Single substitutions in a nanobody designed against a bacterial cold-shock protein

The starting design is a 121-residue nanobody (VHH) that sits mainly on the β-strands of its target, a bacterial cold-shock protein, using all three complementarity-determining regions (CDRs) and part of its framework.

Target sequence: MSGRFLTNSRRTGCVSIEPRGSEREEDRTLKERGLVKWFNAAKGYGFIQRDTGEDVFVHFTAIEMSGYRSLDEGTEVEYMLYQGPKGLLARDVIPAAVAVGD

Starting design: EVQLLESGGGLVQPGGSLRLSCAASGFTSDSLMEYWVRQAPGKGPEWVSTIIIITDSIYYADSVKGRFTISRDNSKNTLYLQMNSLRAEDTAVYYCAKLPPGGSDGPPEYRGQGTLVTVSS

Predicted starting complex, target first:
Amino acid sequence: MSGRFLTNSRRTGCVSIEPRGSEREEDRTLKERGLVKWFNAAKGYGFIQRDTGEDVFVHFTAIEMSGYRSLDEGTEVEYMLYQGPKGLLARDVIPAAVAVGD
Amino acid sequence: EVQLLESGGGLVQPGGSLRLSCAASGFTSDSLMEYWVRQAPGKGPEWVSTIIIITDSIYYADSVKGRFTISRDNSKNTLYLQMNSLRAEDTAVYYCAKLPPGGSDGPPEYRGQGTLVTVSS
């Protein structure tokens, strides 16, 4: 007669070991700063360059200010970074109003 | 060379529906973004709708929200615009565009010649 009893794990039975670590990172956004590499106002899209050198796609619909439906090359912007399977996307793009603290 | 061809335009009465298609001839890779713009007679171009394929995000101009639906058939690499509850102010030449991958150094977008939609009784 095998002495294997059900262990006393009933007390923790509501704590299911489901790895929540599979939460998709593409559902999380990170606010970053970057420099506008170029933006074509006639076509309504362009690219922002991260400090690491990567290109981040920006569509004019992502530019949040009503007076800023285009971006000047070299402008520092603040944006939400979205990572997708085909690349990086910027949303909520605004010119960085950086206080000159240094 | 890749060429885009819009189709499905025509004359329709107010309240009617049309479905526009945008098909590529030749080889195309997948896209980062695809969109529709329209140009009414004597006016500048007006953005209508965009699908950002990078994140599967869809956006509409306020003037068409609730009436127009953008969609894709991935197997045919074809972009669609379903237009319902059409109004006279929807009269325009409709153009599609597709931006291929490649980042800031990639190929420029492809654009079609347009298809005319006329909404009139």
């Amino acid at each position: 007669m095998s002495g294997r009893f059900l262990t006393n794990s009933r007390r923790t039975g509501c704590v299911s070991i489901e790895p929540r670590g599979s939460e998709r990172e593409e559902d999380r956004t990170l606010k970053e700063r970057g420099l506008v590499k170029w933006f074509n106002a006639a076509k309504g899209y362009g690219f922002i360059q991260r400090d690491t050198g990567e290109d981040v796609f920006v569509h004019f619909t992502a530019i949040e200010m009503s007076g800023y439906r285009s971006l000047d090359e070299g402008t520092e912007v603040e944006y939400m970074l979205y990572q997708g399977p085909k690349g990086l996307l910027a949303r909520d793009v605004i010119p960085a109003a950086v206080a000159v603290g240094d | 060379e890749v060429q885009l061809l819009e189709s499905g335009g025509g004359l329709v009465q107010p309240g009617g529906s049309l479905r526009l298609s945008c098909a590529a001839s030749g080889f195309t890779s997948d896209s980062l973004m695809e969109y529709w713009v329209r140009q009414a007679p004597g006016k500048g171009p007006e953005w209508v709708s965009t699908i950002i394929i990078i994140t599967d995000s869809i956006y509409y101009a306020d003037s068409v929200k609730g009436r127009f639906t953008i969609s894709r058939d991935n197997s045919k690499n074809t972009l669609y615009l379903q237009m319902n509850s059409l109004r006279a102010e929807d009269t325009a030449v409709y153009y599609c565009a597709k931006l291929p991958p490649g980042g800031s150094d990639g190929p420029p977008e492809y654009r079609g010649q347009g298809t005319l939609v006329t909404v009139s009784s």

Numbering is sequential along each chain, not by an antibody scheme. Binder Met33 and Leu99 rest on target Tyr45 and Phe57, and framework Trp47 lies against target Phe60 and Thr61. CDR2 meets target His59, Lys86, Leu89 and Arg91, while Ser104 in CDR3 hydrogen-bonds to target Lys37 and Asp55.

All structures and outcomes are computed rather than measured, each effect coming from a comparison of predicted interfaces. Every candidate makes one substitution in the parent sequence, the best design so far.

1. Binder Ile53 in CDR2, which grazes target Lys86, is changed to Glu. Taken alone, this substitution is predicted to tighten binding, and it is carried forward. Glu53 forms a salt bridge with Lys86, which probably outweighs the lost packing between binder Ile52 and target Leu89.

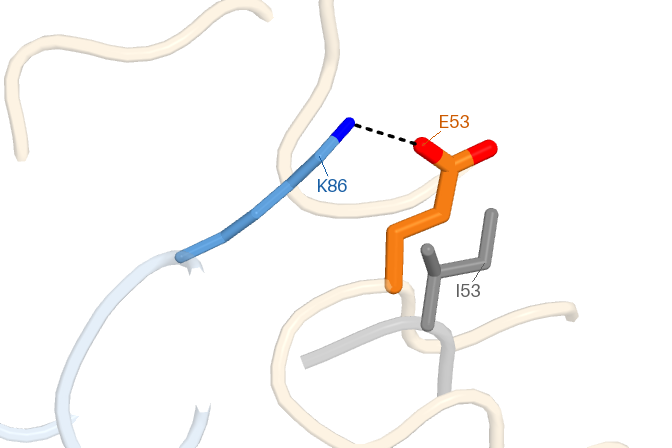
Ile53 to Glu beside target Lys86, with the old side chain in gray, the new one in orange and the target in blue. Here and below, any dashes link polar atoms that lie close in one sampled model; the text counts only contacts that most of the models share.

2. Binder Gly103 in CDR3, in faint contact with target Phe47 and Asp55, becomes Leu. According to the prediction, the binder is far worse at holding the target, so Gly stays. No reliable pose emerges to explain this, although the loop may need glycine's small size or backbone freedom.

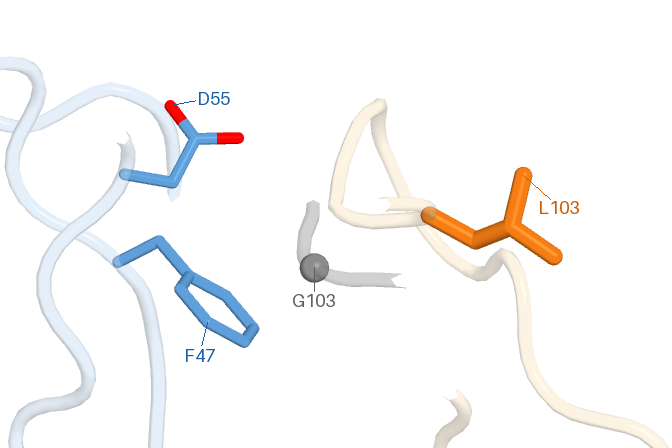
Gly103 to Leu, with target Phe47 and Asp55.

3. The same Gly103, beside target Phe47 and Asp55, is changed to Asn. Affinity is expected to decrease, and the parent sequence stands. The binder again cannot be placed with confidence, but a loss with a polar residue suggests that hydrophobicity was not leucine's only problem.

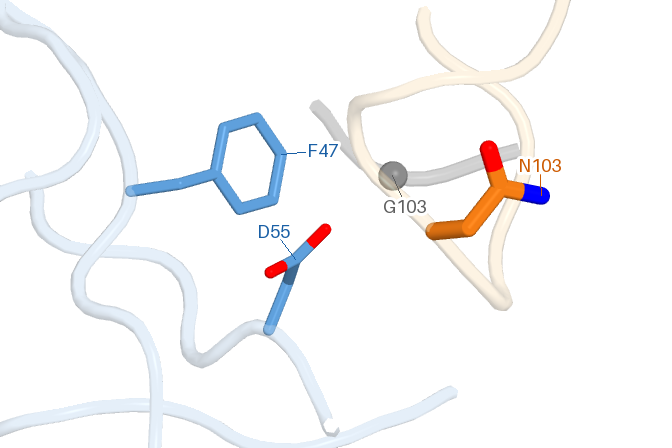
Gly103 to Asn, with target Phe47 and Asp55.

4. Binder Glu53, salt-bridged to target Lys86, becomes Tyr. Predicted affinity improves, and Tyr53 enters the parent sequence. The tyrosine packs against Lys86, and binder Ile54 gains contact with target Leu89. A ring against the lysine's aliphatic stem may be worth more than a charge pair that competes with water.

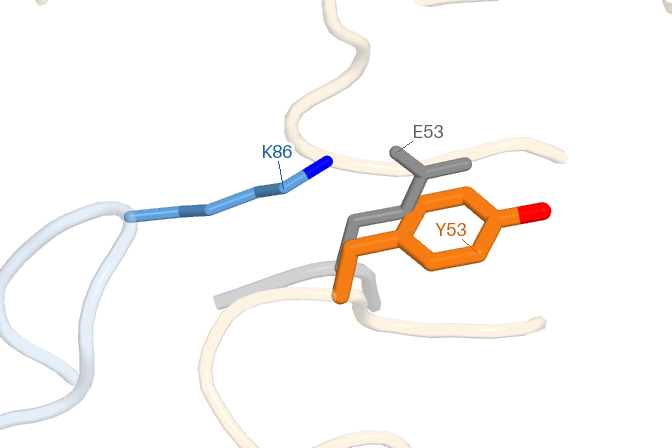
Glu53 to Tyr, with target Lys86.

5. Binder Leu32 in CDR1, which rests on target Phe57, is changed to Ile. The variant is predicted to bind about as well as the parent sequence and is not kept. Ile32 preserves the Phe57 contact, as suits a similar hydrophobic residue. Binder Thr50 gains a hydrogen bond to target His59 and binder Glu109 meets target Tyr45, without evident benefit.

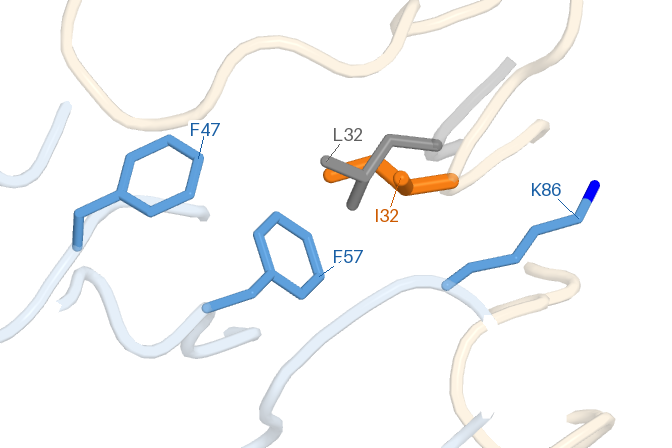
Leu32 to Ile, with target Phe47, Phe57 and Lys86.

6. Binder Thr55 in CDR2, lying against target Tyr82 and Leu89, becomes Asp. In the prediction, this candidate far outperforms the parent sequence, and it takes over that role. The aspartate keeps both contacts and adds a salt bridge to target Arg91, the likely source of the gain. Binder Ile54 also trades contact with target Lys86 for Tyr82.

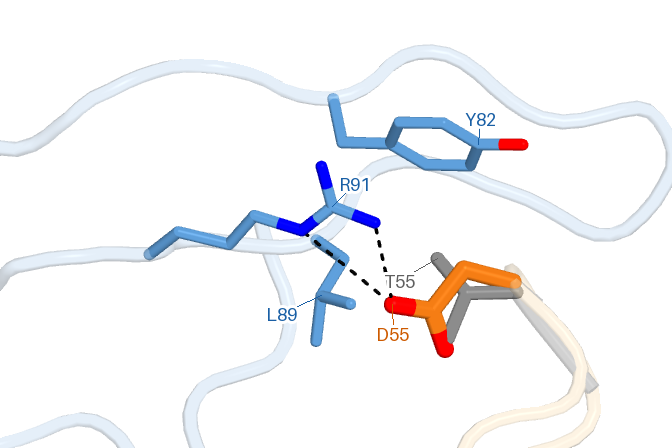
Thr55 to Asp, with target Tyr82, Leu89 and Arg91.

7. Binder Asp55, which touches target Tyr82 and Leu89 and pairs with Arg91, is changed to Glu. On its own, the substitution is predicted to loosen binding greatly, so Asp is retained. Glu55 makes the same contacts, and binder Tyr53 and Ile54 regain packing on target Lys86, so the contacts do not explain the loss. The extra methylene may fit only with strain.

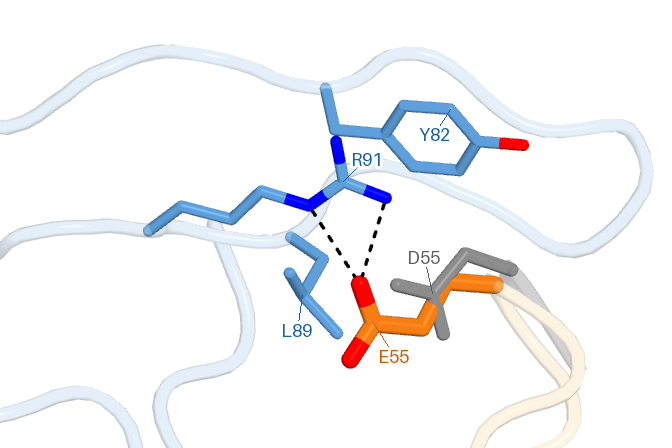
Binder Asp55 to Glu, with target Tyr82, Leu89 and Arg91.

8. Binder Ile54 in CDR2, nestled among target Phe57, Tyr82, Gly87, Leu88 and Leu89, becomes Gln. The modelled binder holds the target less well, and Ile stays. Gln54 loses the Tyr82 and Leu88 contacts, suggesting that a polar amide fills this largely hydrophobic patch poorly.

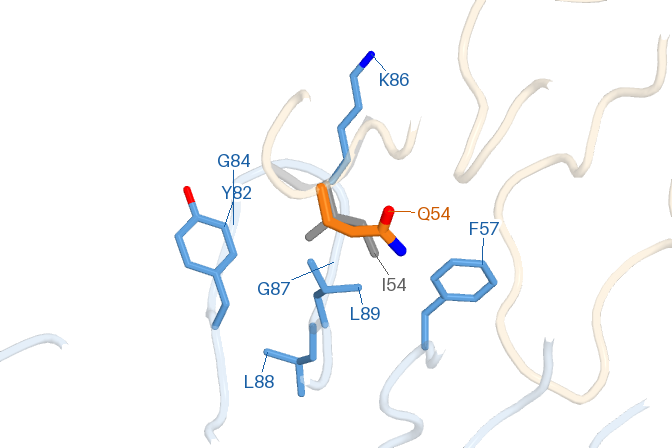
Ile54 to Gln, with target residues including Phe57, Tyr82, Gly87, Leu88 and Leu89.

9. Binder Leu32, packed against target Phe57, is changed to His. With this substitution, affinity is expected to fall, and the candidate is set aside. His32 only brushes target Phe57 and Lys86, so its flat, more polar ring probably fails to replace leucine's hydrophobic packing.

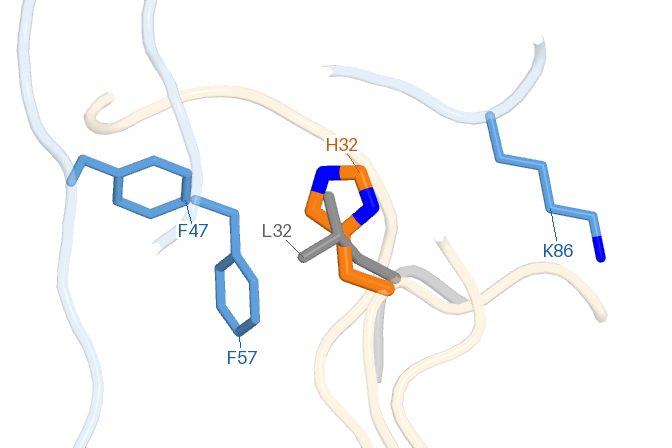
Leu32 to His, with target Phe47, Phe57 and Lys86.

10. Binder Leu99 in CDR3, which spans target Tyr45 and Phe57, becomes Ile. Computed affinity worsens sharply, and Leu is kept. Ile99 retains Tyr45 but loses Phe57. Branching closer to the backbone probably leaves it unable to meet both rings.

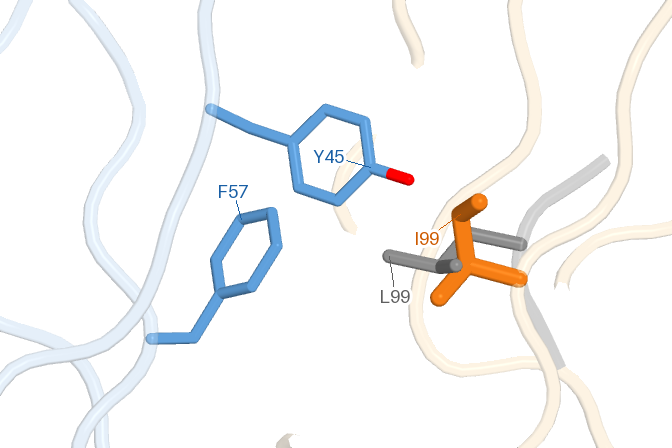
Leu99 to Ile, with target Tyr45 and Phe57.

11. Binder Tyr35 in CDR1, in light contact with target Lys43 and Tyr45, is changed to Arg. The variant is expected to bind about as avidly as the parent sequence, which remains in place. Arg35 lies against Lys43 and hydrogen-bonds to its backbone, and binder Thr50 bonds to target His59. Binder Glu109 shifts its packing from Lys43 to Tyr45, so gains and losses may cancel.

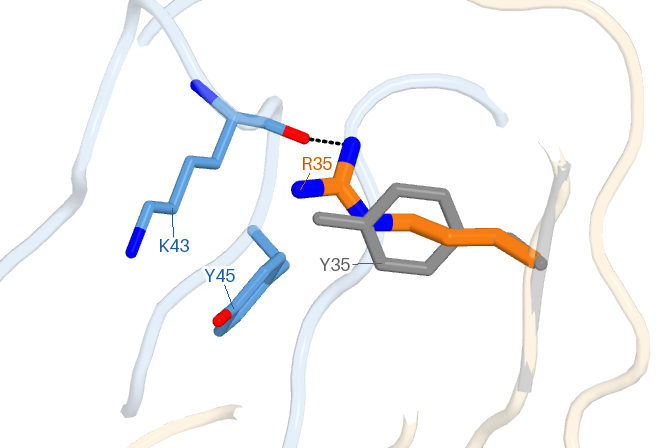
Tyr35 to Arg, with target Lys43 and Tyr45.

12. The same Tyr35, at the edge of target Lys43 and Tyr45, becomes Ile. This binder falls far short of the parent sequence in the prediction and is dropped. Ile35 makes no stable target contact, although binder Leu32 and Ile54 gain contact with target Lys86 and binder Thr50 bonds to target His59. The position may need the reach of Tyr or Arg, but so faint a lost contact hardly explains the size of the effect.

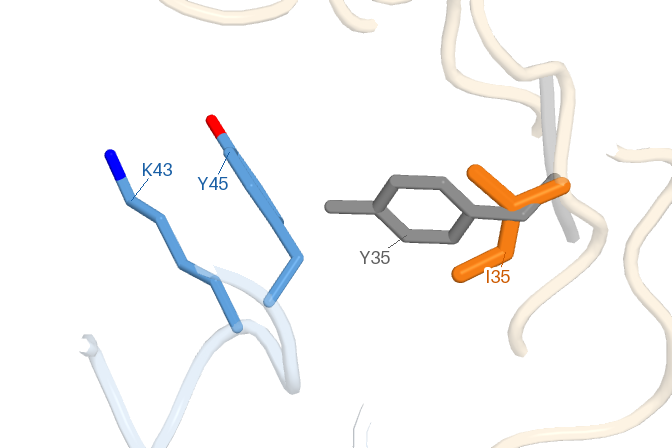
Tyr35 to Ile, with target Lys43 and Tyr45.

13. Binder Tyr59 in CDR2, which leans on target Thr61, is changed to Asp. Taken alone, this substitution leaves predicted binding about as tight as before, and it is not adopted. Asp59 scarcely reaches Thr61, which suggests that the contact contributes little.

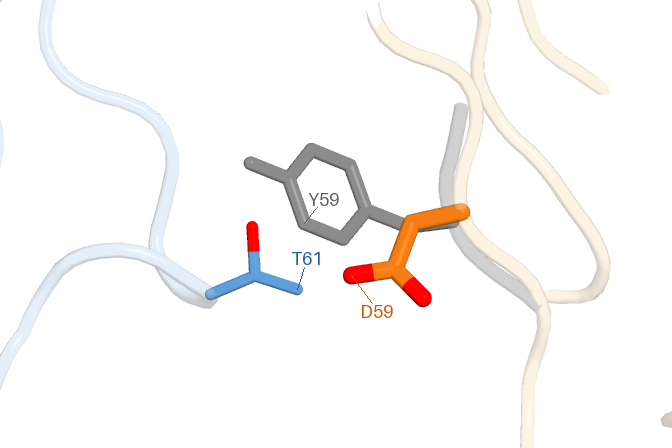
Tyr59 to Asp, with target Thr61.

14. Binder Ile52 in CDR2, seated on target Phe57, His59 and Leu89, becomes Asn. According to the prediction, the binder's hold is far weaker, and Ile remains. Asn52 only skims Phe57 and Leu89, while binder Ile54 loses target Tyr82, Gly87 and Leu88. New contacts join binder Ser31 and Leu32 to target Lys86, and binder Pro45 to target Ala42. Removing a hydrophobic anchor apparently lets the binder shift.

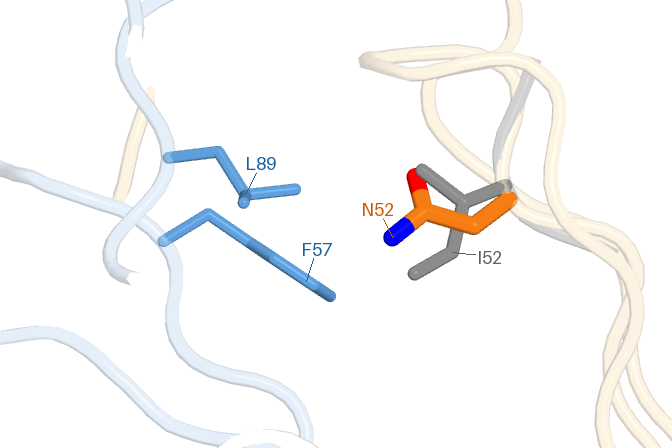
Ile52 to Asn, with target Phe57 and Leu89 and the old binder superimposed on the new pose.

15. Binder Leu99, resting on target Tyr45 and Phe57, is changed to Lys. Affinity is expected to decrease, so the parent sequence is unchanged. Like Ile, Lys keeps only the Tyr45 contact, supporting the inference that this position needs to engage both rings.

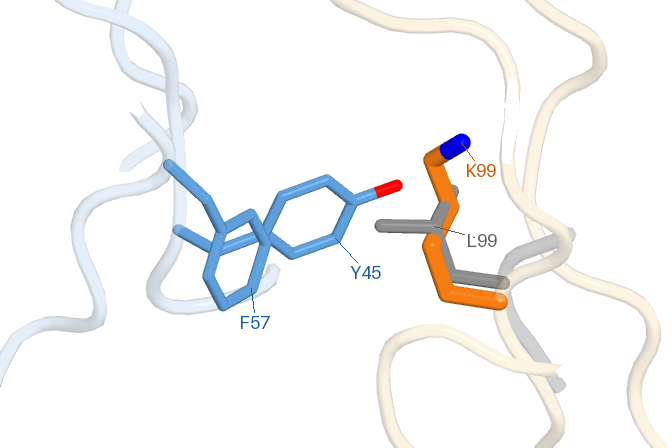
Leu99 to Lys, with target Tyr45 and Phe57.

16. Binder Ser104 in CDR3 becomes Gln. The serine packs against target Lys37, Trp38 and Phe47, and hydrogen-bonds to target Lys37 and Asp55 through its side chain and to Trp38 and Asp55 through its backbone. Predicted affinity worsens, and Ser is retained. Gln104 still touches Lys37 and Phe47 but loses the hydrogen bonds, probably because it is too long for the site.

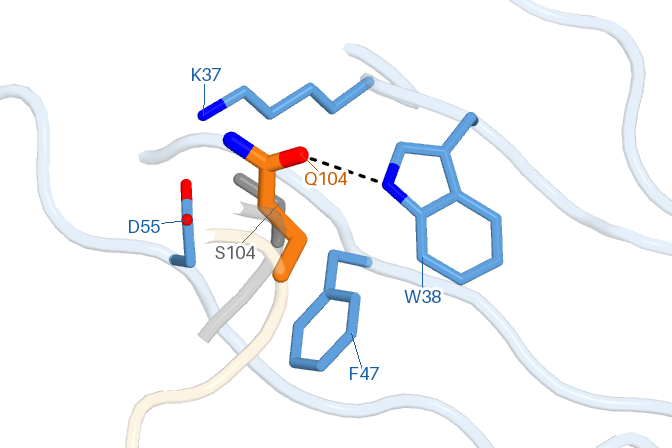
Ser104 to Gln, with target Lys37, Trp38, Phe47 and Asp55.

17. Binder Gly103, just within reach of target Phe47 and Asp55, is changed to Trp. The modelled binder underperforms the parent sequence and is not kept. Trp103 packs against target Trp38, but binder Ser104 loses its packing on target Lys37 and Trp38 and exchanges its backbone bond to target Asp55 for a packing contact. Binder Asp105 also nears that like-charged aspartate. The indole seems to gain its contact by displacing the loop.

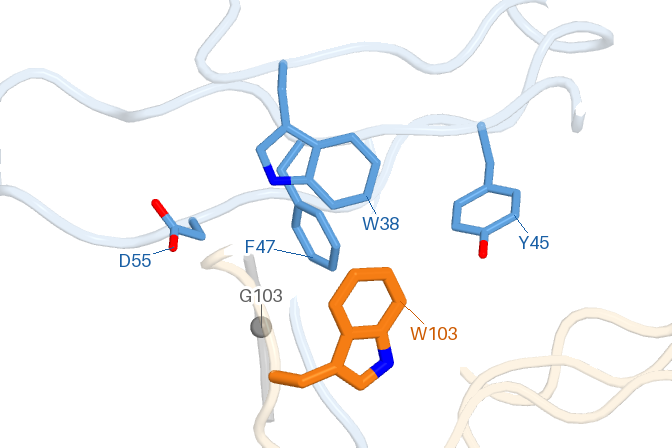
Gly103 to Trp, with target Trp38, Tyr45, Phe47 and Asp55.

The best design overall is candidate 6, which differs from the start by Ile53 to Tyr and Thr55 to Asp. It is predicted to bind far better than the starting design, with a confidently modelled interface.

Final design: EVQLLESGGGLVQPGGSLRLSCAASGFTSDSLMEYWVRQAPGKGPEWVSTIIYIDDSIYYADSVKGRFTISRDNSKNTLYLQMNSLRAEDTAVYYCAKLPPGGSDGPPEYRGQGTLVTVSS

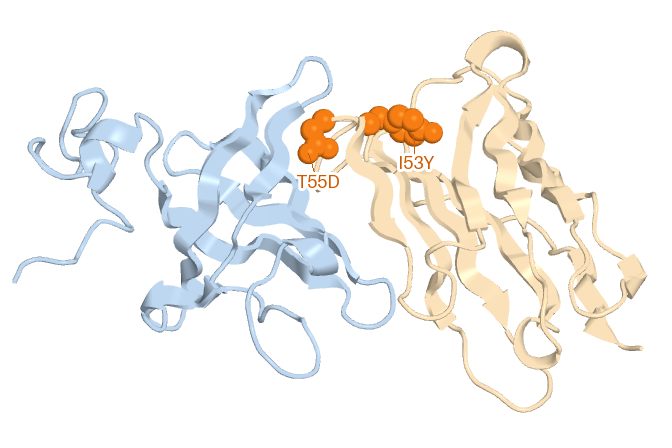
The final complex, with the target in pale blue, the binder in pale orange and the side chains that differ from the start as orange spheres.

Against this target, the predictions favor closely fitted aliphatic side chains around target Phe57 and the nearby Tyr45 and Leu89: Ile at binder positions 52 and 54, Leu at 99, and Leu or Ile at 32. Beside this core, they favor binder Asp55 opposite target Arg91, and binder Tyr53 near target Lys86, although that packing is not steady in the final model. In CDR3, they favor Gly103 followed by the small, hydrogen-bonding Ser104, facing target Lys37, Trp38 and Asp55. Binder position 35 accepts the long side chains of Tyr or Arg, and position 59 tolerates Tyr or Asp. The predictions argue against polar replacements in the hydrophobic core, added side chains at 103, longer ones at 55 or 104, and Ile at 35 or 99.